# Minibinder design review: acyl-CoA thioesterase-1

The target is acyl-CoA thioesterase-1 from Pseudomonadota.

Target sequence: MPSAYAAIARAMQWALALCVLTFMPPALAQTPAGGKTVLVMGDSLSAGYGLGPREGWVPLTAVKLSREAPGWTLVNASVSGETSAGGAARIGAQLQRVKPAVVVIELGANDGLRGLPLAQTKANLDKMIRASQGAGAKVLVLGMRMPPNLGRDYTQGFADTFSALAKQYKTAFVPFFLEPIASDRANFQPDNLHPTAAAQPAIRDHVWPALAPLLK

Starting minibinder: MAELRRRLARYRANPGDRSEETYERLIREYVRLLRAHGFRNATEFRRIFDPRTRSPEARELRELFDALVAVSPWGIWVLAYVEDALAREAER

Folding the sequences together gives this model.
């Protein structure tokens, strides 16, 4: 039979082990961030290059939002010339500042025009989607197409980058952002790259069916 | 130029016969026409879109470009293909 002294010694050893505290945050502590805000992370196509301040598809979407989804606001954090790398570098600070419920990603066109490695473009967009969803936001990905001047594998791989990520993360998705206006040169500014003010309502209306369900 | 115009019209009229390979051949024919008419780099090519460029050849090349864009799976950004193809030809 063990002595009373041995039982006391065991009790003291177990008492010294009691100081470990584990904190398991409840799943409910991961409530989606912020109010009813749409954050747009895009390039010159969303920044409204060459347009007046109310003319771009993003400000037009903000007007439509105010009428059709009261209580929602829109923050445009788009930067002309931005690549997916620039977006990936900035997304954390933008999520912290804005605390959006919805993130719209319109990046990759500058990557494609420069012929940047598709694996890098994919990794950067992946980071943006994961950071956005990890902050509690729903995501809309706006895809793009590149002509085959860098070869068919690049052209196909570029388009597939957007669709693969949208499928993997179950985001909302528009496969070709500029599709409704892209085949008429009259829809483009003299640079033949950036859409005119007159083309912007068609772009807004092309995006809206994929955006609206995310607004609850 | 008349030959390319007819090929583009046929390509547009026959959607079941459209392929990206055929479209790329039409772009390459367009690039050859540009060079043959003195538009040999991106700067010279852009002049066809200036309304002050009044030669009948520049007008026809502009109309052919618009026809190429109208059937492009990539929209107007096929322009980057044309400019890149001109740059590669200039290196030869």
């Amino acid at each position: 039979m063990p002595s009373a002294y041995a039982a006391i010694a065991r009790a003291m050893q177990w008492a010294l082990a009691l100081c470990v505290l584990t904190f398991m945050p409840p799943a409910l502590a991961q409530t989606p961030a912020g109010g009813k805000t749409v954050l747009v992370m895009g390039d010159s196509l969303s920044a409204g290059y060459g347009l007046g301040p109310r003319e771009g598809w993003v400000p037009l979407t903000a007007v439509k939002l105010s009428r059709e989804a009261p209580g929602w606001t829109l923050v445009n954090a788009s930067v002309s010339g931005e690549t997916s790398a620039g977006g990936a570098a900035r997304i954390g600070a933008q999520l912290q500042r804005v605390k959006p419920a919805v993130v719209v990603i319109e990046l990759g066109a500058n990557d494609g025009l420069r012929g940047l490695p598709l694996a890098q473009t994919k990794a950067n967009l992946d980071k943006m989607i994961r950071a956005s969803q990890g902050a509690g936001a729903k995501v809309l990905v706006l895809g793009m197409r590149m002509p085959p001047n860098l070869g068919r594998d690049y052209t196909q791989g570029f388009a597939d980058t957007f669709s693969a990520l949208a499928k993997q993360y179950k985001t909302a998705f528009v496969p070709f952002f500029l599709e409704p206006i892209a085949s008429d040169r009259a829809n483009f500014q003299p640079d033949n790259l950036h859409p005119t003010a007159a083309a912007q309502p068609a772009i807004r209306d092309h995006v809206w069916p994929a955006l609206a369900p995310l607004l609850k | 130029m008349a030959e390319l115009r007819r090929r583009l019209a046929r390509y547009r009229a026959n959607p079941g016969d459209r392929s990206e390979e055929t479209y790329e051949r039409l772009i390459r024919e367009y690039v050859r026409l540009l060079r043959a008419h003195g538009f040999r780099n991106a700067t010279e090519f852009r002049r066809i879109f200036d309304p002050r460029t009044r030669s009948p050849e520049a007008r026809e090349l502009r109309e052919l470009f618009d026809a190429l864009v109208a059937v492009s799976p990539w929209g107007i950004w096929v322009l980057a293909y044309v400019e890149d193809a001109l740059a590669r030809e200039a290196e030869r």

All structures and binding effects described here are computed predictions, and experiments could give different results.

## The contacts with target P148, N149, R185 and N192

The first mutant combines A70M, L79I and D84E. Binder A70 grazes target S183, L79 rests against target N192, and D84 lies against target N149. The calculation strongly disfavors the combination. M70 and I79 keep much the same contacts, while E84 only brushes N149. The longer acid may fit there less well, but its effect cannot be separated from the other two mutations.

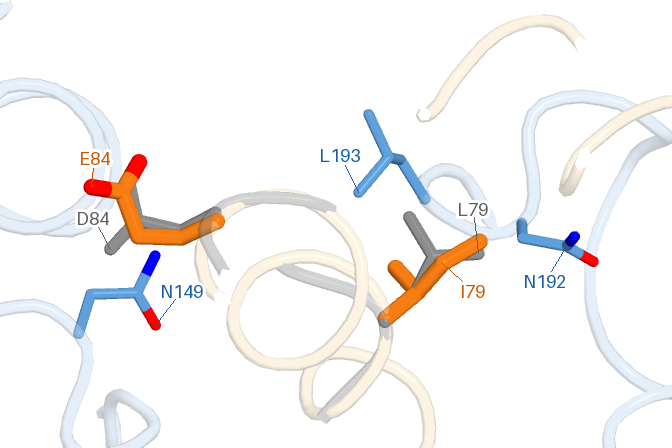
D84E and L79I beside target N149, N192 and L193, with old side chains in gray, new ones in orange and target residues in blue. Here and below, any dashes link polar atoms that lie close in one sampled model; the text counts only contacts that most of the models share.

E24K reverses the charge of a helix 2 residue that touches target P148. This mutant is heavily disfavored, and no reliable bound arrangement is predicted. A contact with uncharged proline does not explain such sensitivity, although the wider electrostatic surroundings might.

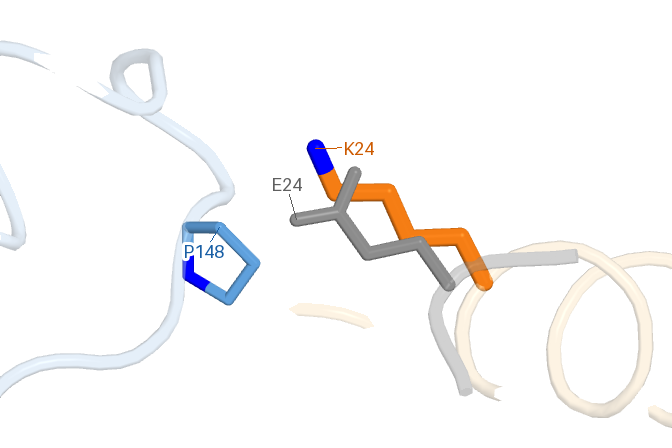
E24K next to target P148.

F49Y, R62Q and W74Q come together. Binder F49 lies against target R185, and R62 places a like charge near that arginine. W74, in a binder loop, covers target M146, P147, P148 and T155 and hydrogen bonds to the M146 backbone. The calculation disfavors the trio by a wide margin and cannot place it with confidence. Losing the broad indole over a methionine and proline surface is a plausible cause, though it is not isolated here.

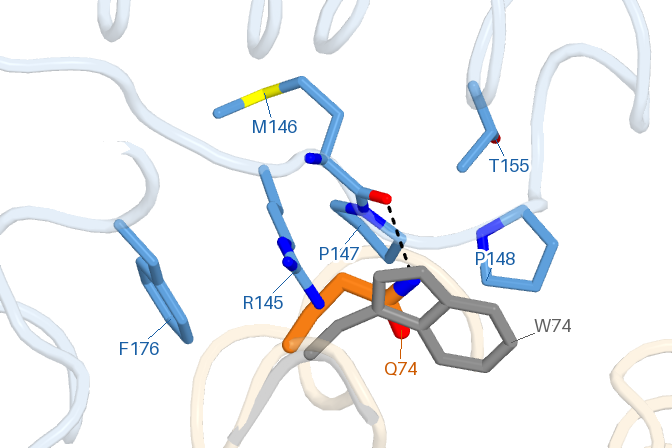
W74Q among target M146, P147, P148 and T155.

## The target loop from A182 to N192

I76G removes a side chain at the start of binder helix 5. The isoleucine touches target R185, F188 and N192, and its backbone hydrogen bonds to that of target A182. Glycine is strongly disfavored, leaving no dependable model of the complex. Its flexibility may loosen the turn that presents this backbone bond.

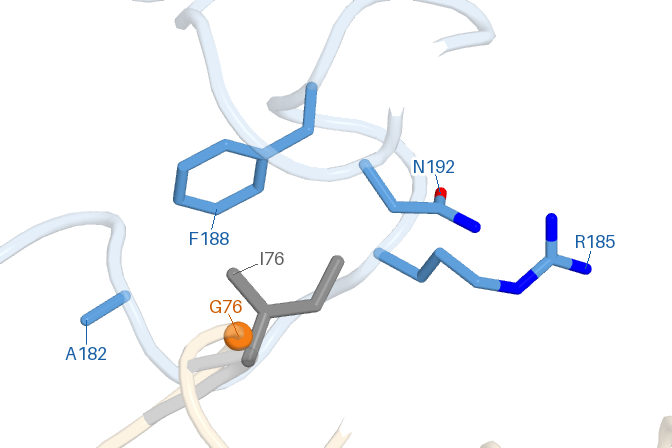
I76G laid onto the earlier design's pose, with target A182, R185, F188 and N192.

I76E puts an acid in place of the same isoleucine, beside target R185 and F188. The calculation comes out heavily against it. The binder's position is uncertain, so there is no evidence of a salt bridge to R185. Partly burying a carboxylate near F188 could be costly.

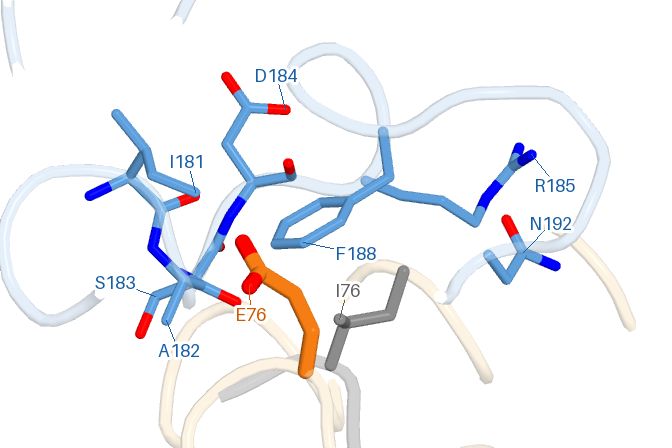
I76E overlaid on the earlier design's pose, near target A182, D184, R185, F188 and N192.

I76N offers a neutral amide to the target R185, F188 and N192 surface that isoleucine occupies. It too is strongly disfavored and gives no trustworthy placement. The amide's shape or hydrogen bonding needs may suit this spot poorly, but that does not establish a need for a large hydrophobic residue.

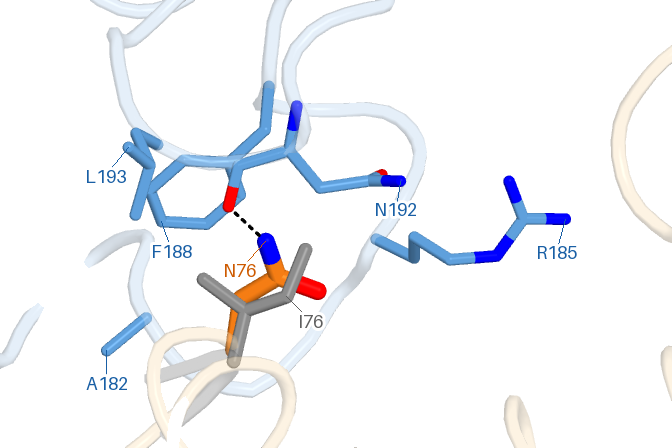
I76N with target A182, R185, F188, N192 and L193.

V69A trims a helix 4 residue that sits against target S183. The calculation disfavors it. Alanine hardly reaches S183, and binder R62 now presses against target R185. The valine methyl groups probably fill a useful space at this part of the interface.

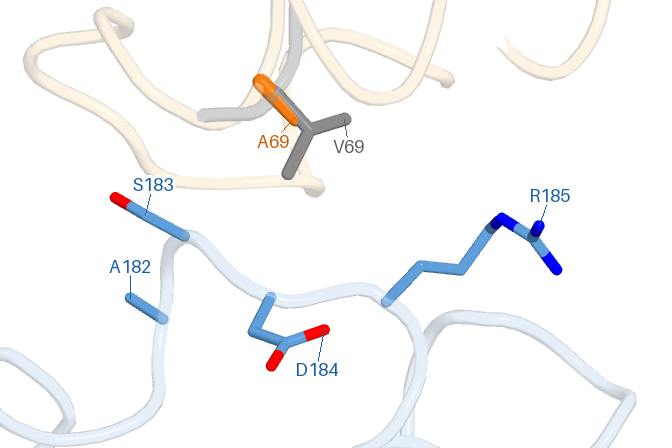
V69A facing target A182, S183, D184 and R185.

G75S adds a side chain to a binder loop glycine that only skims target A182 and S183. The result is sharply disfavored, with no well-defined complex. Such light contacts do not explain the size of the effect. The turn may need backbone angles or clearance that glycine best provides.

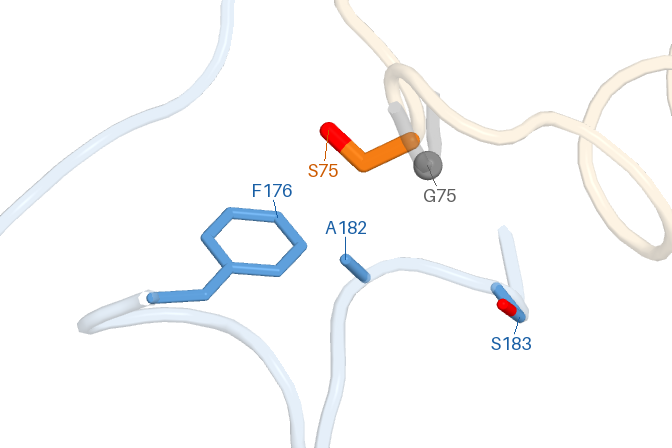
G75S near target F176, A182 and S183.

The next mutant carries F65Q, V69L and Y81H. Binder F65 leans on target R185, V69 on target S183, and Y81 on target P148 and N149. The set is strongly disfavored by the calculation, and its binding mode is unresolved. Reduced aromatic surface and extra bulk at position 69 could each contribute.

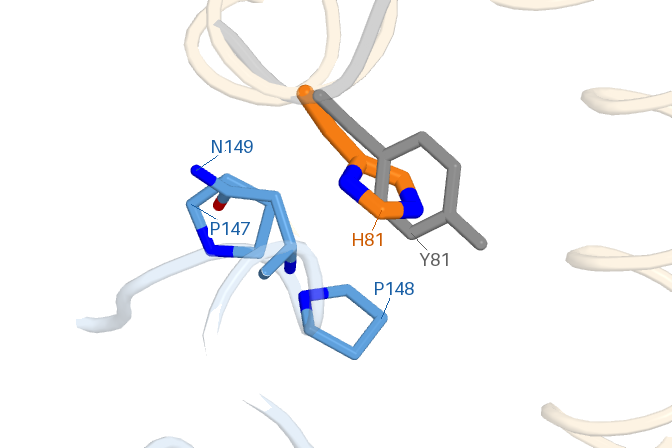
Y81H laid onto the earlier design's pose, beside target P147, P148 and N149.

L79T replaces the helix 5 leucine that touches target N192 with a smaller, polar residue. The calculation favors this mutant, and it becomes the working design. T79 keeps the contact and adds a hydrogen bond to the N192 backbone, while binder Y81 gains target P147. Binder W77 loses its contacts with target L45 and A109 and its bond to the target L193 backbone. A hydroxyl likely suits this polar loop edge well enough to offset those losses.

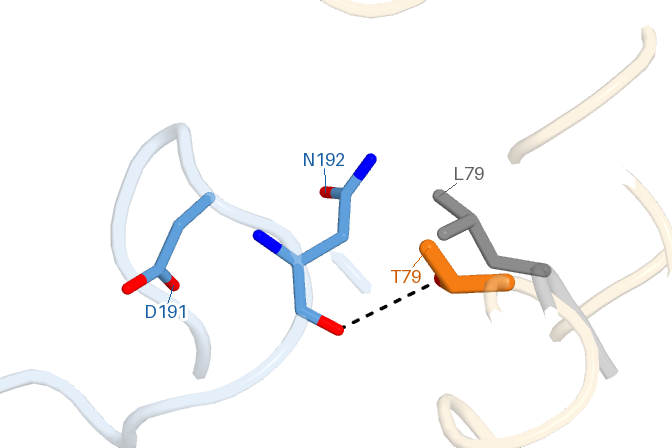
L79T beside target D191 and N192.

With T79 in place, V69L alone enlarges the valine that rests on target S183. It is disfavored by a large margin. Leucine reaches target S183, D184 and R185, but other contacts disappear: the salt bridge from binder E20 to target R152, binder I76 against R185, and binder W77 against target L178. The extra bulk may push the binder out of register. Since alanine also fares worse, valine appears to match the available room.

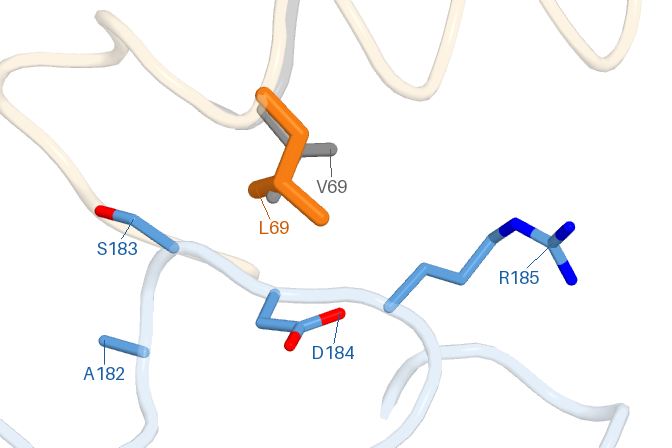
V69L against target A182, S183, D184 and R185.

## Binder helix 2 and the surface around helix 5

L33A shortens a helix 2 leucine that has no persistent contact with the target. The calculation is essentially indifferent. Alanine makes no lasting contact either, which probably explains the result, and the working design keeps L33.

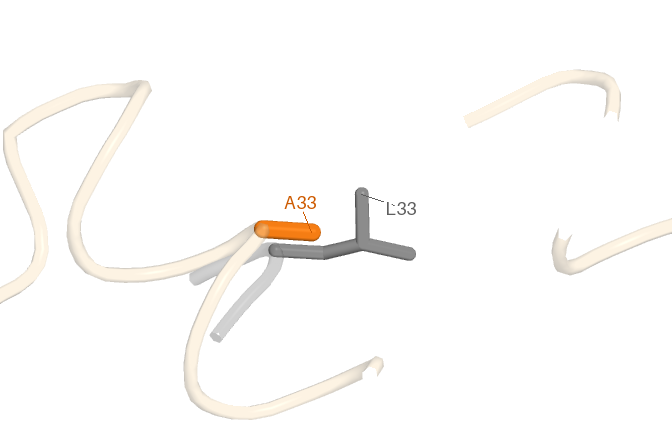
L33A, with no target residue close enough to be drawn.

I76P places a rigid ring where isoleucine touches target R185, F188 and N192 and bonds to the target A182 backbone. It is neither favored nor disfavored, so I76 stays. Proline has no amide hydrogen, loses the backbone bond, and instead meets target F176, L178 and A182. Binder W77 recovers target L45, A109 and the L193 backbone bond, while binder E24 loses target P148 and binder W74 loses its packing against target M146. These changes may cancel out, and proline is often tolerated at the start of a helix.

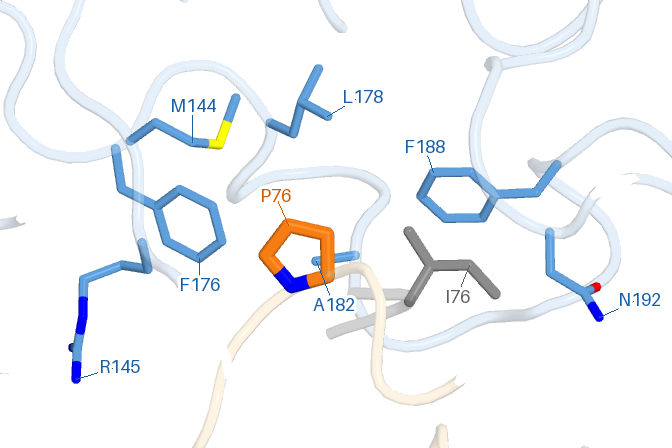
I76P among target F176, L178, A182, F188 and N192.

A42P, A80V and Y81W are introduced together. Binder A42, in helix 3, has no steady target contact. In helix 5, A80 lightly touches target L113, P147 and N149, and Y81 lies over target P147, P148 and N149. This combination is favored by the calculation, and all three mutations enter the working design. V80 now sits firmly against L113, W81 covers the same residues as the tyrosine, and P42 still makes no steady contact. Binder E24 loses P148. More nonpolar surface against leucine and the prolines is a likely benefit, but no single mutation can be credited.

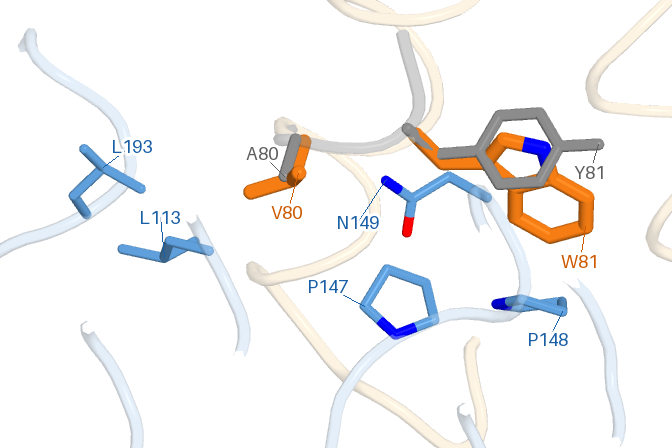
Y81W and A80V with target L113, P147, P148, N149 and L193.

Another mutant combines F49G, W74F and V80M. Binder F49 now touches target R185 and N192, and V80 meets target L113. Binder W74 covers target M146, P147 and P148 and bonds to the M146 backbone. The calculation strongly disfavors the set. G49 scarcely reaches target R185 and P190. F74 keeps the packing and adds target T155 but lacks the hydrogen bond, and M80 extends to M146 and P147. Binder E20 gains P148, while binder D84 loses target N149. The added contacts apparently fail to make up for the missing ring and hydrogen bond, though each mutation's share is unknown.

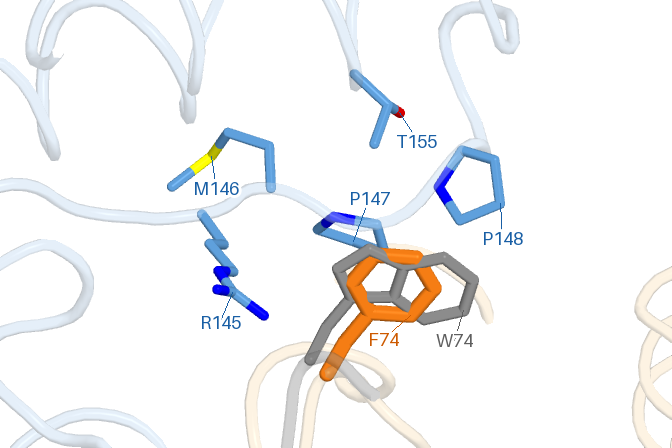
W74F over target R145, M146, P147, P148 and T155.

I76S puts a small hydroxyl in place of the isoleucine that contacts target R185, F188 and N192 and bonds to target A182. The calculation favors serine, which is carried into the working design. S76 retains the A182 backbone bond and the F188 contact, and it gains a hydrogen bond to the N192 backbone as binder T79 gives up its own. Binder V69 adds target D184 and R185, and binder W77 trades target F176 for L45.

Serine may be small enough to reach the target backbone without crowding it, while being less flexible than glycine. However, glycine, glutamate and asparagine were tested in the starting design, so the changed neighbors may also matter.

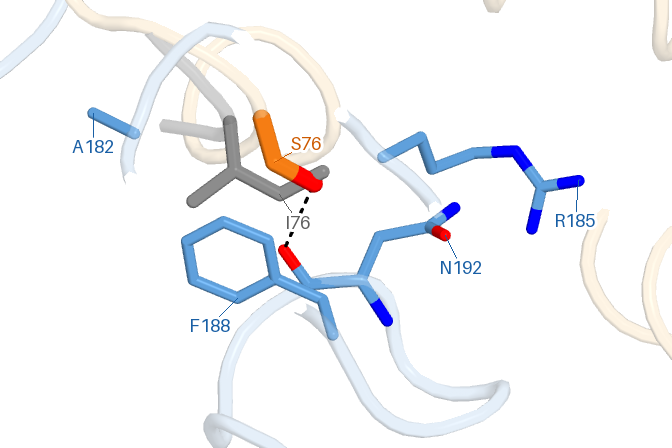
I76S beside target A182, R185, F188 and N192.

## The aromatic contacts at target R185 and M146

F49A removes the helix 3 ring that lies against target R185. This mutant is disfavored by the calculation. Alanine only grazes target P190, and although binder R62 no longer sits close to R185, any relief of repulsion seems insufficient. The phenyl ring probably provides useful packing along the arginine side chain.

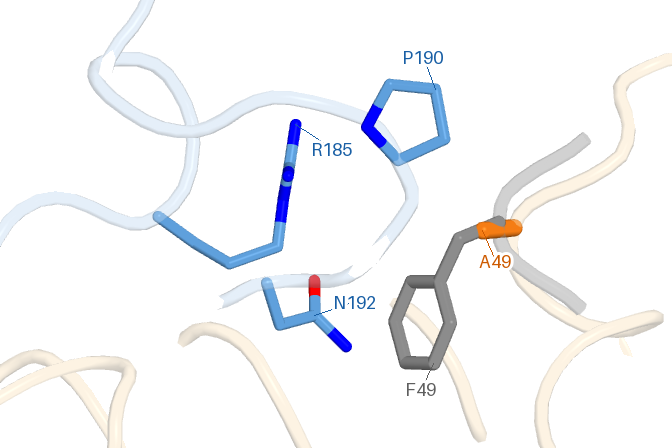
F49A near target R185, P190 and N192.

W74I, G75E and W77D alter the binder loop and the start of helix 5. W74 covers target M146, P147 and P148 and bonds to the M146 backbone, and G75 skims target A182 and S183. W77 sits among target L45, A109, L113, M144, M146, L178 and L193 and bonds to the L193 backbone. The calculation heavily disfavors this mutant and yields no credible docking. An acid in that nonpolar pocket is a likely liability, but losing W74 or the loop glycine could also account for the result.

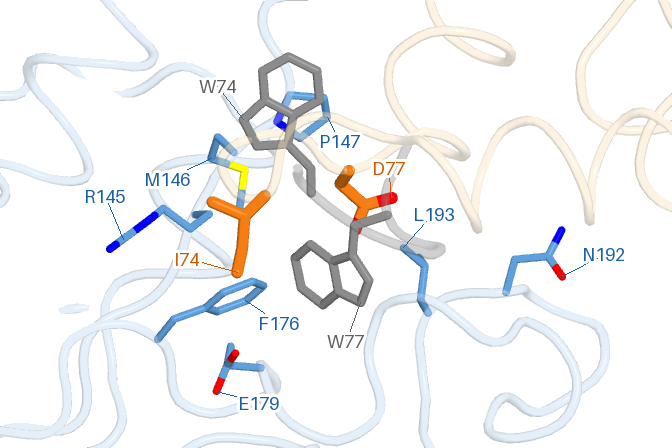
W77D and W74I laid onto the earlier design's pose, with target M146, P147, F176, E179 and L193.

## The interface as a whole

The best design carries A42P, I76S, L79T, A80V and Y81W. The calculation strongly favors it over the starting design and predicts its interface with confidence.

Final sequence: MAELRRRLARYRANPGDRSEETYERLIREYVRLLRAHGFRNPTEFRRIFDPRTRSPEARELRELFDALVAVSPWGSWVTVWVEDALAREAER

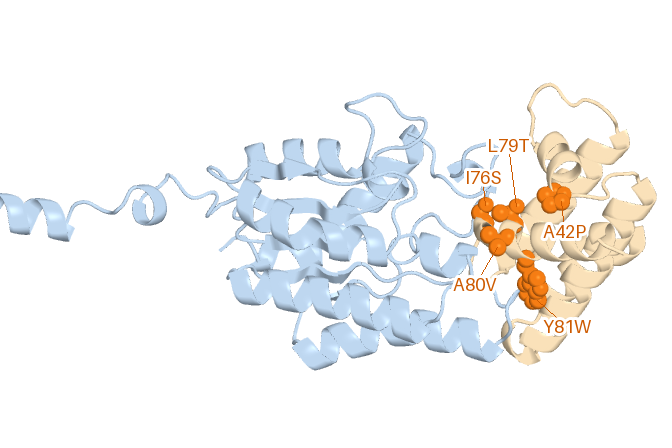
The whole final complex, with the target in pale blue, the binder in pale orange and side chains that differ from the start as orange spheres.

The predictions favor a binder that meets the target's nonpolar surface with large aromatic side chains. Binder W77 fills the pocket lined by target L45, L113, M144, M146, L178 and L193, while binder W74 covers target M146 through P148. Both also hydrogen bond to the target backbone, although neither is tested alone. Valine at binder position 80 and tryptophan at 81 extend this surface and are favored as a set with P42.

Along the target loop from A182 to N192, the predictions favor small hydroxyl residues, serine at binder position 76 and threonine at 79, which both hydrogen bond to target N192 in the final model. They also favor keeping glycine at 75 and valine at 69. Target R185 is met by the rings of binder F49 and F65 and a salt bridge from binder D66. At the edges, binder E20 pairs with target R152, and binder D84 hydrogen bonds to target N149.

On the binder, the calculations argue against lysine at 24, removing the ring at 49, shrinking or enlarging V69, serine at 75, and glycine, glutamate or asparagine at 76, at least in the starting background. Every combination that replaces W74 or W77 is strongly disfavored. Extra contacts from a larger side chain are not enough to improve predicted binding, so each local gain should be weighed against what the rest of the interface loses.